# Reading a nanobody interface, mutation by mutation

Target, a Bacteroidota 4'-phosphopantetheinyl transferase domain-containing protein: MPLIKEWESDPFSLAAIWKIDEPESFFTEQIGIVSDIKNDKRRMERQAGRFLLKHLKNDFPLLDIAPDASDKPRIPNNNYFFSISHSFPYVAAVVSPYAEAGIDIQCYHPRILKLQHKYLSEQEQQFTQNDSQLTTLAWCAKEAAYKWQGKRGVEFIDHLPILSWGNENEKTHITINLELTNPKWLLNLEGFINESFALSIVHNTTENFNLSIT

Starting nanobody: DVQLVESGGGSVQAGGSLRLSCAASGKILSNYVMGWFRQAPGKEREGVAAGQAGSDKTYYADSVKGRFTVSLDNAENTVYLQMNSLKPEDTALYYCAAFRGPRWYGRPGRNPDYWGQGTQVTVSS

This is the structural model for those sequences.
Amino acid sequence: MPLIKEWESDPFSLAAIWKIDEPESFFTEQIGIVSDIKNDKRRMERQAGRFLLKHLKNDFPLLDIAPDASDKPRIPNNNYFFSISHSFPYVAAVVSPYAEAGIDIQCYHPRILKLQHKYLSEQEQQFTQNDSQLTTLAWCAKEAAYKWQGKRGVEFIDHLPILSWGNENEKTHITINLELTNPKWLLNLEGFINESFALSIVHNTTENFNLSIT
Amino acid sequence: DVQLVESGGGSVQAGGSLRLSCAASGKILSNYVMGWFRQAPGKEREGVAAGQAGSDKTYYADSVKGRFTVSLDNAENTVYLQMNSLKPEDTALYYCAAFRGPRWYGRPGRNPDYWGQGTQVTVSS
């Protein structure tokens, strides 16, 4: 089935995973927007991602998407927060009216484990133990956190350290300390693994320590 | 220390209307997004509608948009959910919740700070 999973990840936050099985024309007709991306696979992923936003929320204003000052795509006036990720043939998205969003999906590939030293410290590698699926999930968690915070110039080892890793009821719970901002954030993420991909989504965010005093 | 108490649930035939109320024990409406959630038997809890005092921003799930209206009475510290054109699919336990709205540099309100105990709505065909 094309729809792999659909759930409410946080209050009012709707998320889904879609396996692309349709021709590009299906997605383009559903969203009413054409794309001039030259690469066929990348264009399909763009159109499927836009479709998935409309699937999650019928009134999602695709034409209002515009970059903010850090080039993060946003809906003006905070009408919706959203995040999209694709790893062909999969696309994942989350939409929320109230909560900042970050999601990442990644099909397994030997390159991800081979390059883990670029995004995981040796300490963090103790959580994943050179396991290809767990390392892919750690990559997804850092990508989801990166998308959530939205600024450029982020170093995954230095600015997005994984602080905890645990399993509960077929889900992985991960925390990442966002070291780049003031106030600093402790991000809670949910992780999911199957035979085909890993996925992580920002869930239940906590402000670190600089609470407003007024 | 804030308590949310829902009322107004009951049984109604399809096409009918009900109005739910959520009374808060503290003055929280102006500082929080107030939300309505529901849980049908065998299903996960889902967000239905939300609003905030002093803001025109409202949220409705696609399944209820046009039929349900959220409103807030700040003077009475009460949130309402007007449910019109009810369908059997609307049968659920309805909960009121309060949470801080999203803030990029502040405390995010992704998890509700307070939940009510729920009120049952049953819509018969």

The site spans target loops around Pro11, Lys57 and Tyr98, the strand bearing Trp185, and the C-terminal tail from Asn204 onward. Numbering is sequential along each chain, and all mutations are in the nanobody.

The structures are models, and the binding effects are predicted from them rather than measured. Each variant is compared with the parent sequence, the best design so far, and its mutations are kept only where stated.

## 1. Arg107Gln + Arg110Asn

What follows from neutralizing these CDR3 arginines?

Predicted affinity is far lower, and the variant cannot be placed reliably. Arg107 only grazed target Trp185, but Arg110 formed a salt bridge with target Asp10 and hydrogen-bonded to the target's Glu100 and Val202 backbone. Losing its charge and reach is the likelier cause, though neither mutation is tested alone.

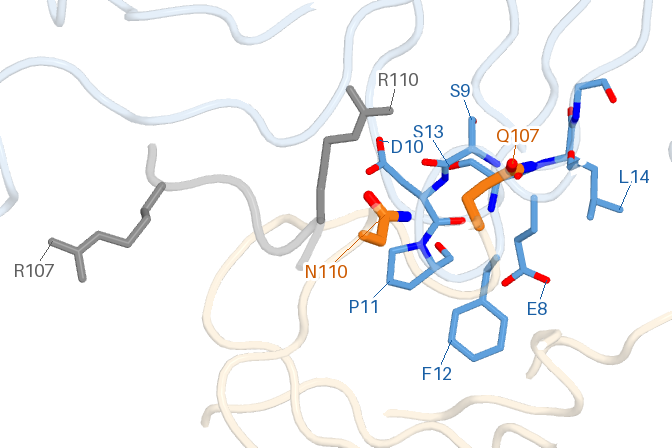
Arg107Gln + Arg110Asn overlaid on the parent pose near target Asp10 and Pro11, with old side chains gray, new ones orange and target residues blue. Only one of the repeated predictions is pictured each time, with dashes for its possible hydrogen bonds; the discussion ignores those that don't recur across predictions.

## 2. Tyr59Ser

How does a small polar residue fare at this CDR2 position?

It is predicted to impair binding severely, leaving no dependable pose. Tyr59 lay against target Phe12, Lys57, Pro97 and Tyr98. Serine keeps a hydroxyl but probably cannot replace the ring across this largely nonpolar surface.

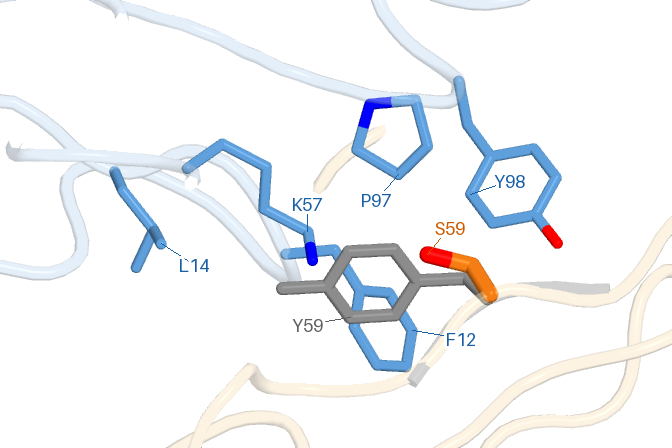
Tyr59Ser overlaid on the parent pose beside target Phe12, Lys57, Pro97 and Tyr98.

## 3. Lys57Asn + Tyr105Pro

What happens when these CDR2 and CDR3 residues change together?

The variant is expected to be a much weaker binder, with an uncertain pose. Nanobody Lys57 hydrogen-bonded to the backbone of target Asn78 and Pro97 and lay along Tyr98, while Tyr105 was peripheral. Asparagine may be too short, or proline may distort CDR3.

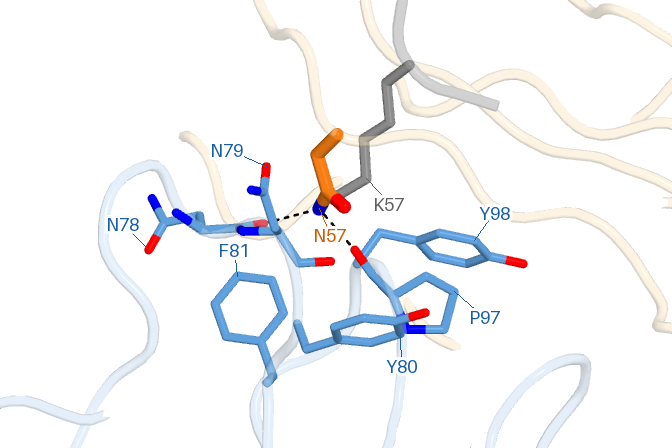
Lys57Asn with target Asn78, Pro97 and Tyr98.

## 4. Gly106Tyr

What does an aromatic ring do here in CDR3?

It is expected to hurt badly, and no trustworthy pose emerges. Gly106 had no stable target contact, so lost contacts cannot explain this. The loop may need glycine's flexibility or small size.

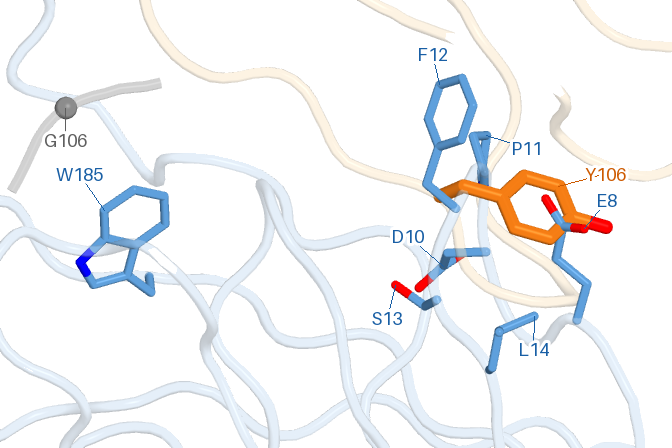
Gly106Tyr overlaid on the parent pose near target Asp10, Phe12 and Trp185.

## 5. Pro108Ser

How does replacing this CDR3 proline with serine affect binding?

It is predicted to improve binding. Pro108 only brushed target Thr205, whereas Ser108 hydrogen-bonds to it through its own backbone. Nanobody Tyr105 now rests on target Tyr98, and Gly106 gains backbone hydrogen bonds with target Tyr98 and Glu100. Removing proline's ring plausibly lets the loop settle closer. This variant becomes the parent sequence.

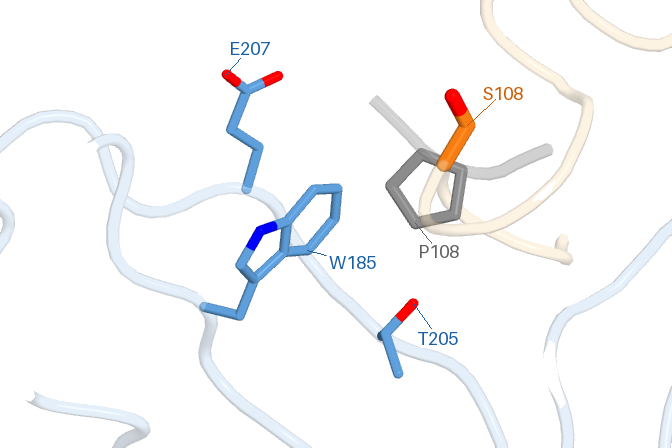
Pro108Ser with target Trp185, Thr205 and Glu207.

## 6. Pro112Tyr + Asp113Ile

What comes of placing tyrosine and isoleucine late in CDR3?

Predicted affinity is higher. Pro112 had skimmed target Pro11, and Asp113 had no lasting partner. In a shifted pose, Tyr112 lies against target Asn204 and Ile113 against Pro11, a natural match for a nonpolar side chain. Nanobody Pro102 gains contact with target Phe81 and Glu100, while Tyr105 and Gly106 release target Tyr98. Credit cannot be divided, and both mutations join the parent sequence.

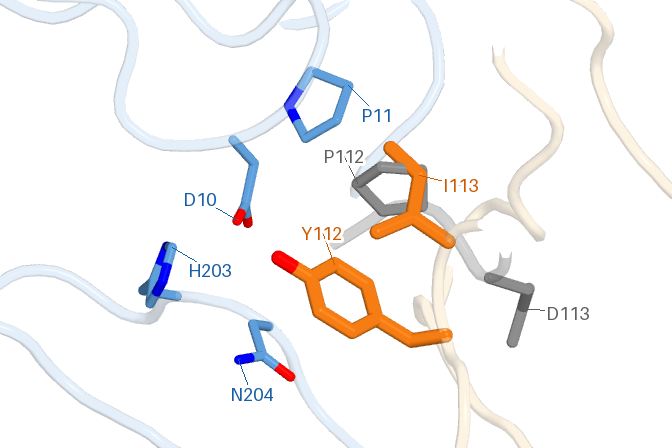
Pro112Tyr + Asp113Ile near target Pro11 and Asn204, with the old binder overlaid on the new pose.

## 7. Gly35Leu

How does leucine fare at the end of CDR1?

The variant is predicted to bind far worse. Gly35 sat at the edge of target Phe12. Leu35 only grazes target Pro11 and Tyr98, in a different pose, suggesting that the original arrangement has no room for it.

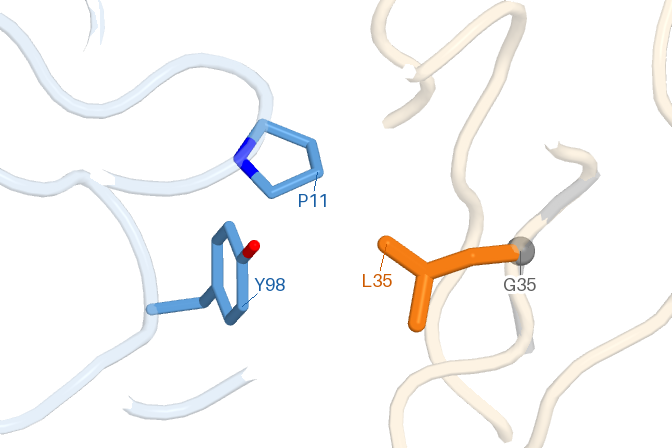
Gly35Leu near target Pro11 and Tyr98, with the old binder overlaid on the new pose.

## 8. Gly35Trp + Ser108Gln

What about tryptophan there, paired with glutamine in CDR3?

Predicted affinity is much lower, and the pose is unresolved. Crowding near target Phe12 would fit both leucine and tryptophan at position 35. Replacing Ser108, which in the parent sequence rests on target Asn210, may also contribute.

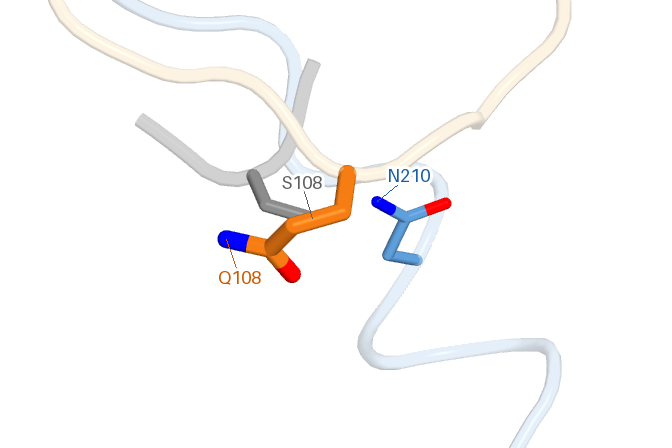
Ser108Gln overlaid on the parent pose beside target Asn210.

## 9. Gly51Ala + Gly101Phe

What is the effect of adding side chains at these CDR2 and CDR3 glycines?

Predicted affinity is about the same. Both glycines brushed target Tyr98, as Ala51 still does. Phe101 spreads across target Asp10, Pro11, Tyr98, Ala99, Asn204 and Thr205. However, the pose shifts, separating nanobody Phe99 from target Tyr98 and Pro102 from target Phe81 and Glu100. Gains and losses may cancel.

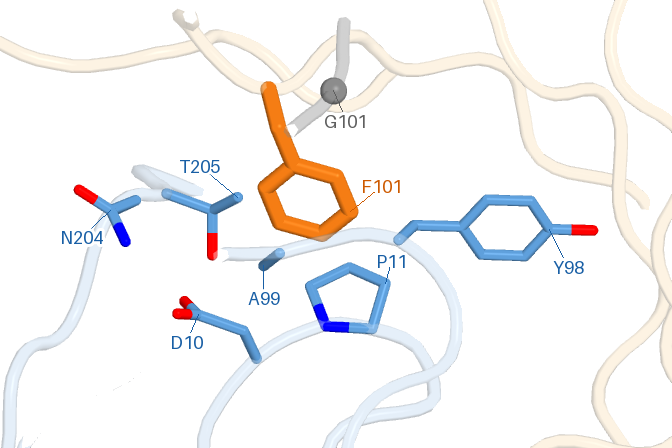
Gly101Phe with target Pro11, Tyr98, Asn204 and Thr205.

## 10. Tyr105Lys + Ser108Asp

How do opposite charges fare in mid-CDR3?

Binding is predicted to change little. Tyr105 lay on target Trp185 and Ser108 on target Asn210, and neither replacement finds a steady partner. Nanobody Arg103 and Trp104 lose contacts too, suggesting that this stretch's packing contributes little.

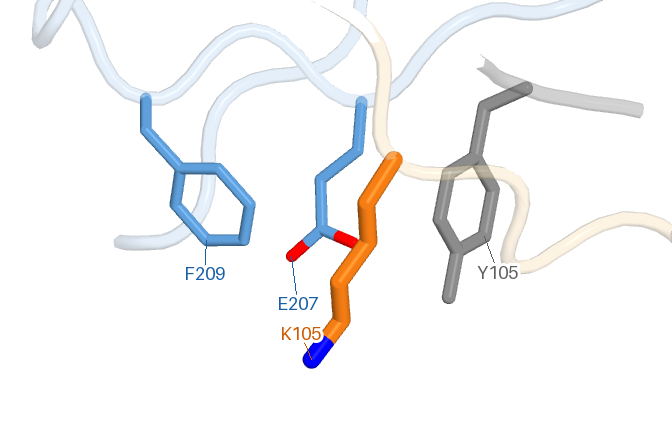
Tyr105Lys near target Glu207 and Phe209, with the old binder overlaid on the new pose.

## 11. Gly51Leu + Gly109Ala

What happens when these CDR2 and CDR3 glycines become aliphatic?

The pair is predicted to impair binding sharply, with no credible pose. Gly51 lightly touched target Tyr98, and Gly109 target Glu207. Leucine may overfill a space that accepted alanine, or the loop may need glycine at 109.

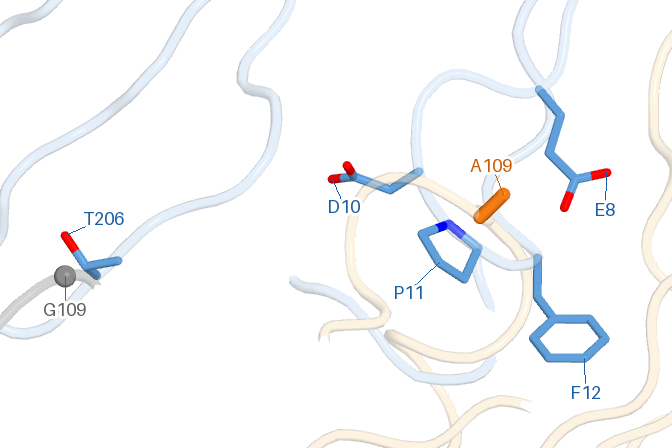
Gly109Ala overlaid on the parent pose near target Pro11 and Thr206.

## 12. Gly101Pro + Arg107Ser

How does CDR3 respond to a new proline and a shorter side chain?

This variant is expected to be a stronger binder. Pro101 skims target Tyr98 as glycine did, while position 107 trades packing on target Asn210 for light contact with Lys184 and Trp185. The pose shifts, moving nanobody Pro102 from target Phe81 to Asn204. The contacts offer no clear explanation, though proline might stiffen a useful loop shape. Both mutations enter the parent sequence.

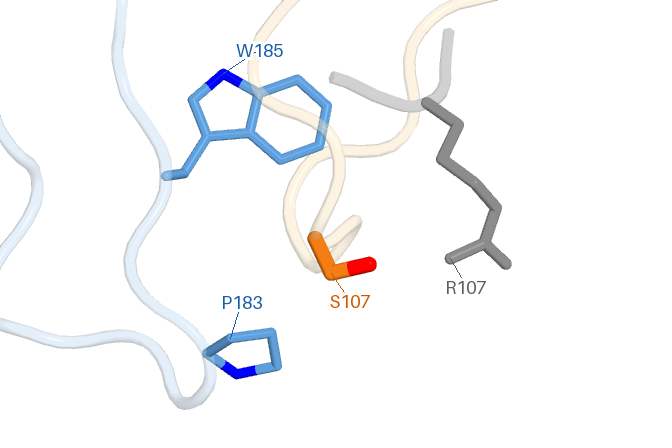
Arg107Ser near target Pro183 and Trp185, with the old binder overlaid on the new pose.

## 13. Gln52Pro + Ile113Val

What do proline in CDR2 and valine in CDR3 do together?

They are expected to hurt considerably. Gln52 grazed target Tyr98 and Ile113 lay on target Pro11 and Thr205, but neither replacement holds a contact. The pose shifts, and nanobody Lys57 stops packing on target Pro97 and Tyr98. Proline may bend CDR2 away, and valine may fall short.

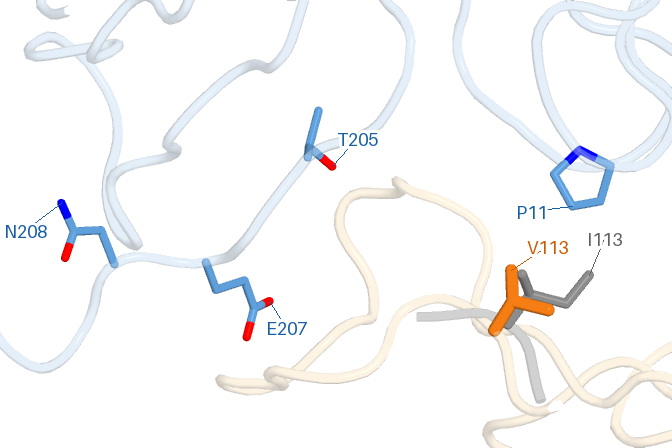
Ile113Val with target Pro11 and Thr205.

## 14. Tyr105Arg + Ser107Thr

How do arginine and threonine fare in mid-CDR3?

Predicted affinity is essentially unchanged. Tyr105 by now had no steady contact, and Ser107 only a glancing one. Both replacements merely brush target Trp185, consistent with tolerant, peripheral positions.

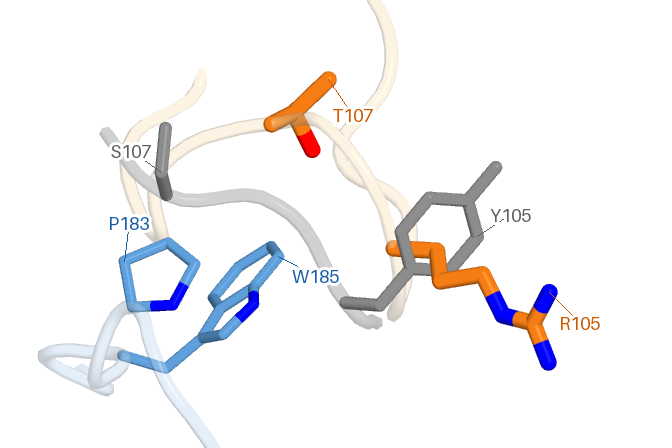
Tyr105Arg + Ser107Thr with target Pro183 and Trp185.

## 15. Gln52Ile + Arg103Lys

What results from a nonpolar CDR2 residue plus a conservative CDR3 swap?

The variant is predicted to bind worse. Ile52 presses more closely on target Tyr98 than glutamine did, but nanobody Lys57 loses its packing on target Pro97. Lys103 keeps arginine's faint contact with target Trp185 but not Trp148. Both variants at position 52 disturb nanobody Lys57, a possible shared cause, though neither isolates it.

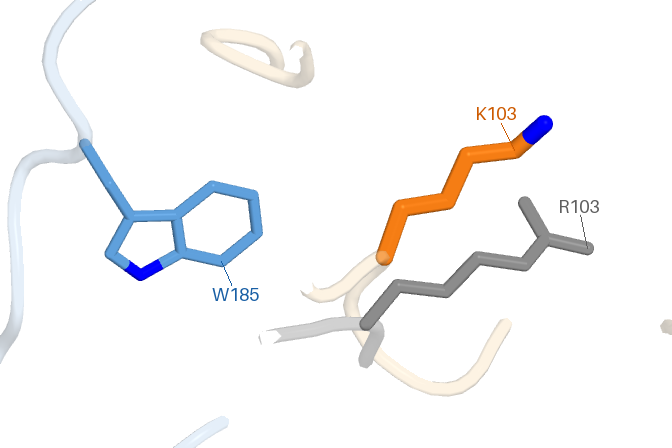
Arg103Lys beside target Trp185.

## 16. Trp104Tyr

What does a smaller aromatic do at this CDR3 position?

It is expected to make little difference. Trp104 skimmed target Trp148 and Gln149, and tyrosine still skims Trp148, so little seems to depend on the larger ring.

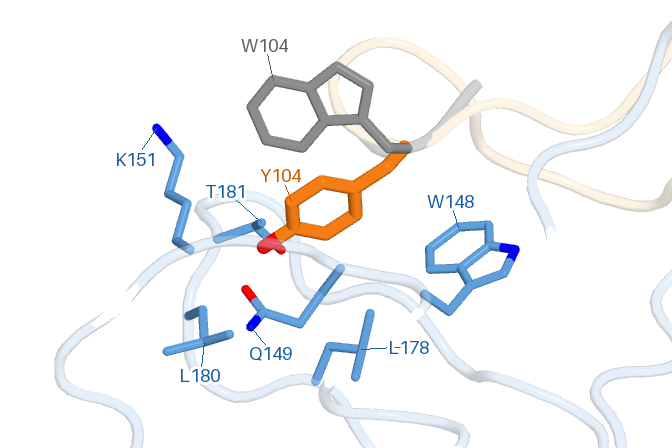
Trp104Tyr with target Trp148 and Gln149.

## 17. Phe99Lys + Ile113Asp

How do charges fare at either end of CDR3?

Predicted affinity is far lower, and the binder's placement is doubtful. Phe99 covered target Pro11 and Phe12, and Ile113 covered Pro11 and Thr205. Charges are probably costly to bury on this nonpolar patch, though the separate effects are unknown.

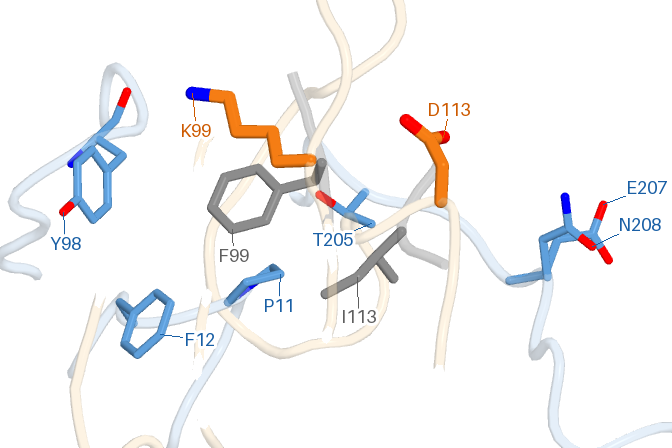
Phe99Lys + Ile113Asp overlaid on the parent pose near target Pro11, Phe12 and Thr205.

## 18. Gly106Asn + Tyr112Leu

What is the effect of this pair of CDR3 mutations?

It is predicted to impair binding. Asn106 grazes target Trp185 as glycine did but misses Pro183, while Leu112 loses tyrosine's light contact with target Thr205, Thr206 and Glu207. These small changes explain little, although a need for glycine at 106 would also fit Gly106Tyr.

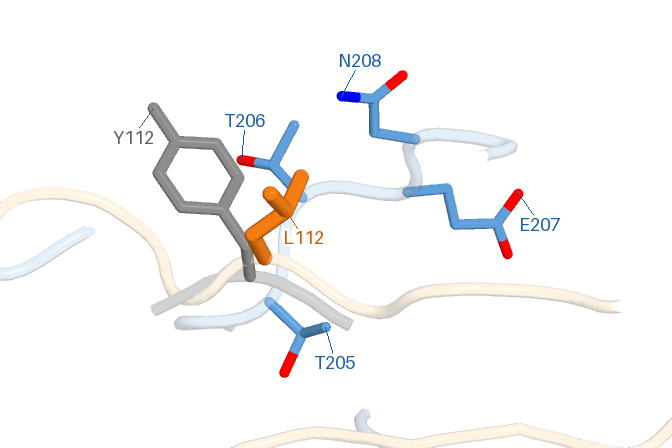
Tyr112Leu with target Thr205, Thr206 and Glu207.

## The overall best design

Variant 12 carries Gly101Pro + Arg107Ser + Pro108Ser + Pro112Tyr + Asp113Ile. It is predicted to bind far better than the starting nanobody, with a confidently modelled interface.

Final sequence: DVQLVESGGGSVQAGGSLRLSCAASGKILSNYVMGWFRQAPGKEREGVAAGQAGSDKTYYADSVKGRFTVSLDNAENTVYLQMNSLKPEDTALYYCAAFRPPRWYGSSGRNYIYWGQGTQVTVSS

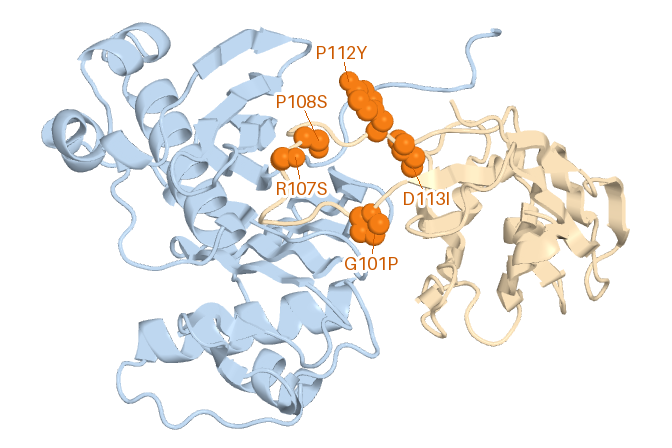
The final complex, with the target pale blue, the binder pale orange and side chains that differ from the start as orange spheres.

## What this target wants

The predictions favor nonpolar cover over target Pro11, Phe12, Pro97 and Tyr98. The nanobody supplies it with aromatic Phe37, Tyr59 and Phe99 and aliphatic Val33, Ala50 and Ile113. Around this core, they favor long, charged side chains: nanobody Lys57 reaches the backbone of target Asn78 and Pro97, and Arg110 ends up paired with target Glu207. Framework Asp62 and Lys65, never mutated, form salt bridges with target Lys57 and Asp59, respectively.

In CDR3, the models favor serine over proline at 108 and a loop lying along the target's tail, with Pro102 on target Asn204 and Asn111 making a backbone hydrogen bond with target Thr206. Nanobody positions 104, 105 and 107 tolerate some variation.

The clearest things to avoid are bulk at nanobody Gly35 or Gly106 and shrinking Tyr59 to serine. Paired mutations also suggest caution about charges at 99 and 113, shorter side chains at 57, 110 and 113, leucine at 51, and replacing Gln52 or Gly109.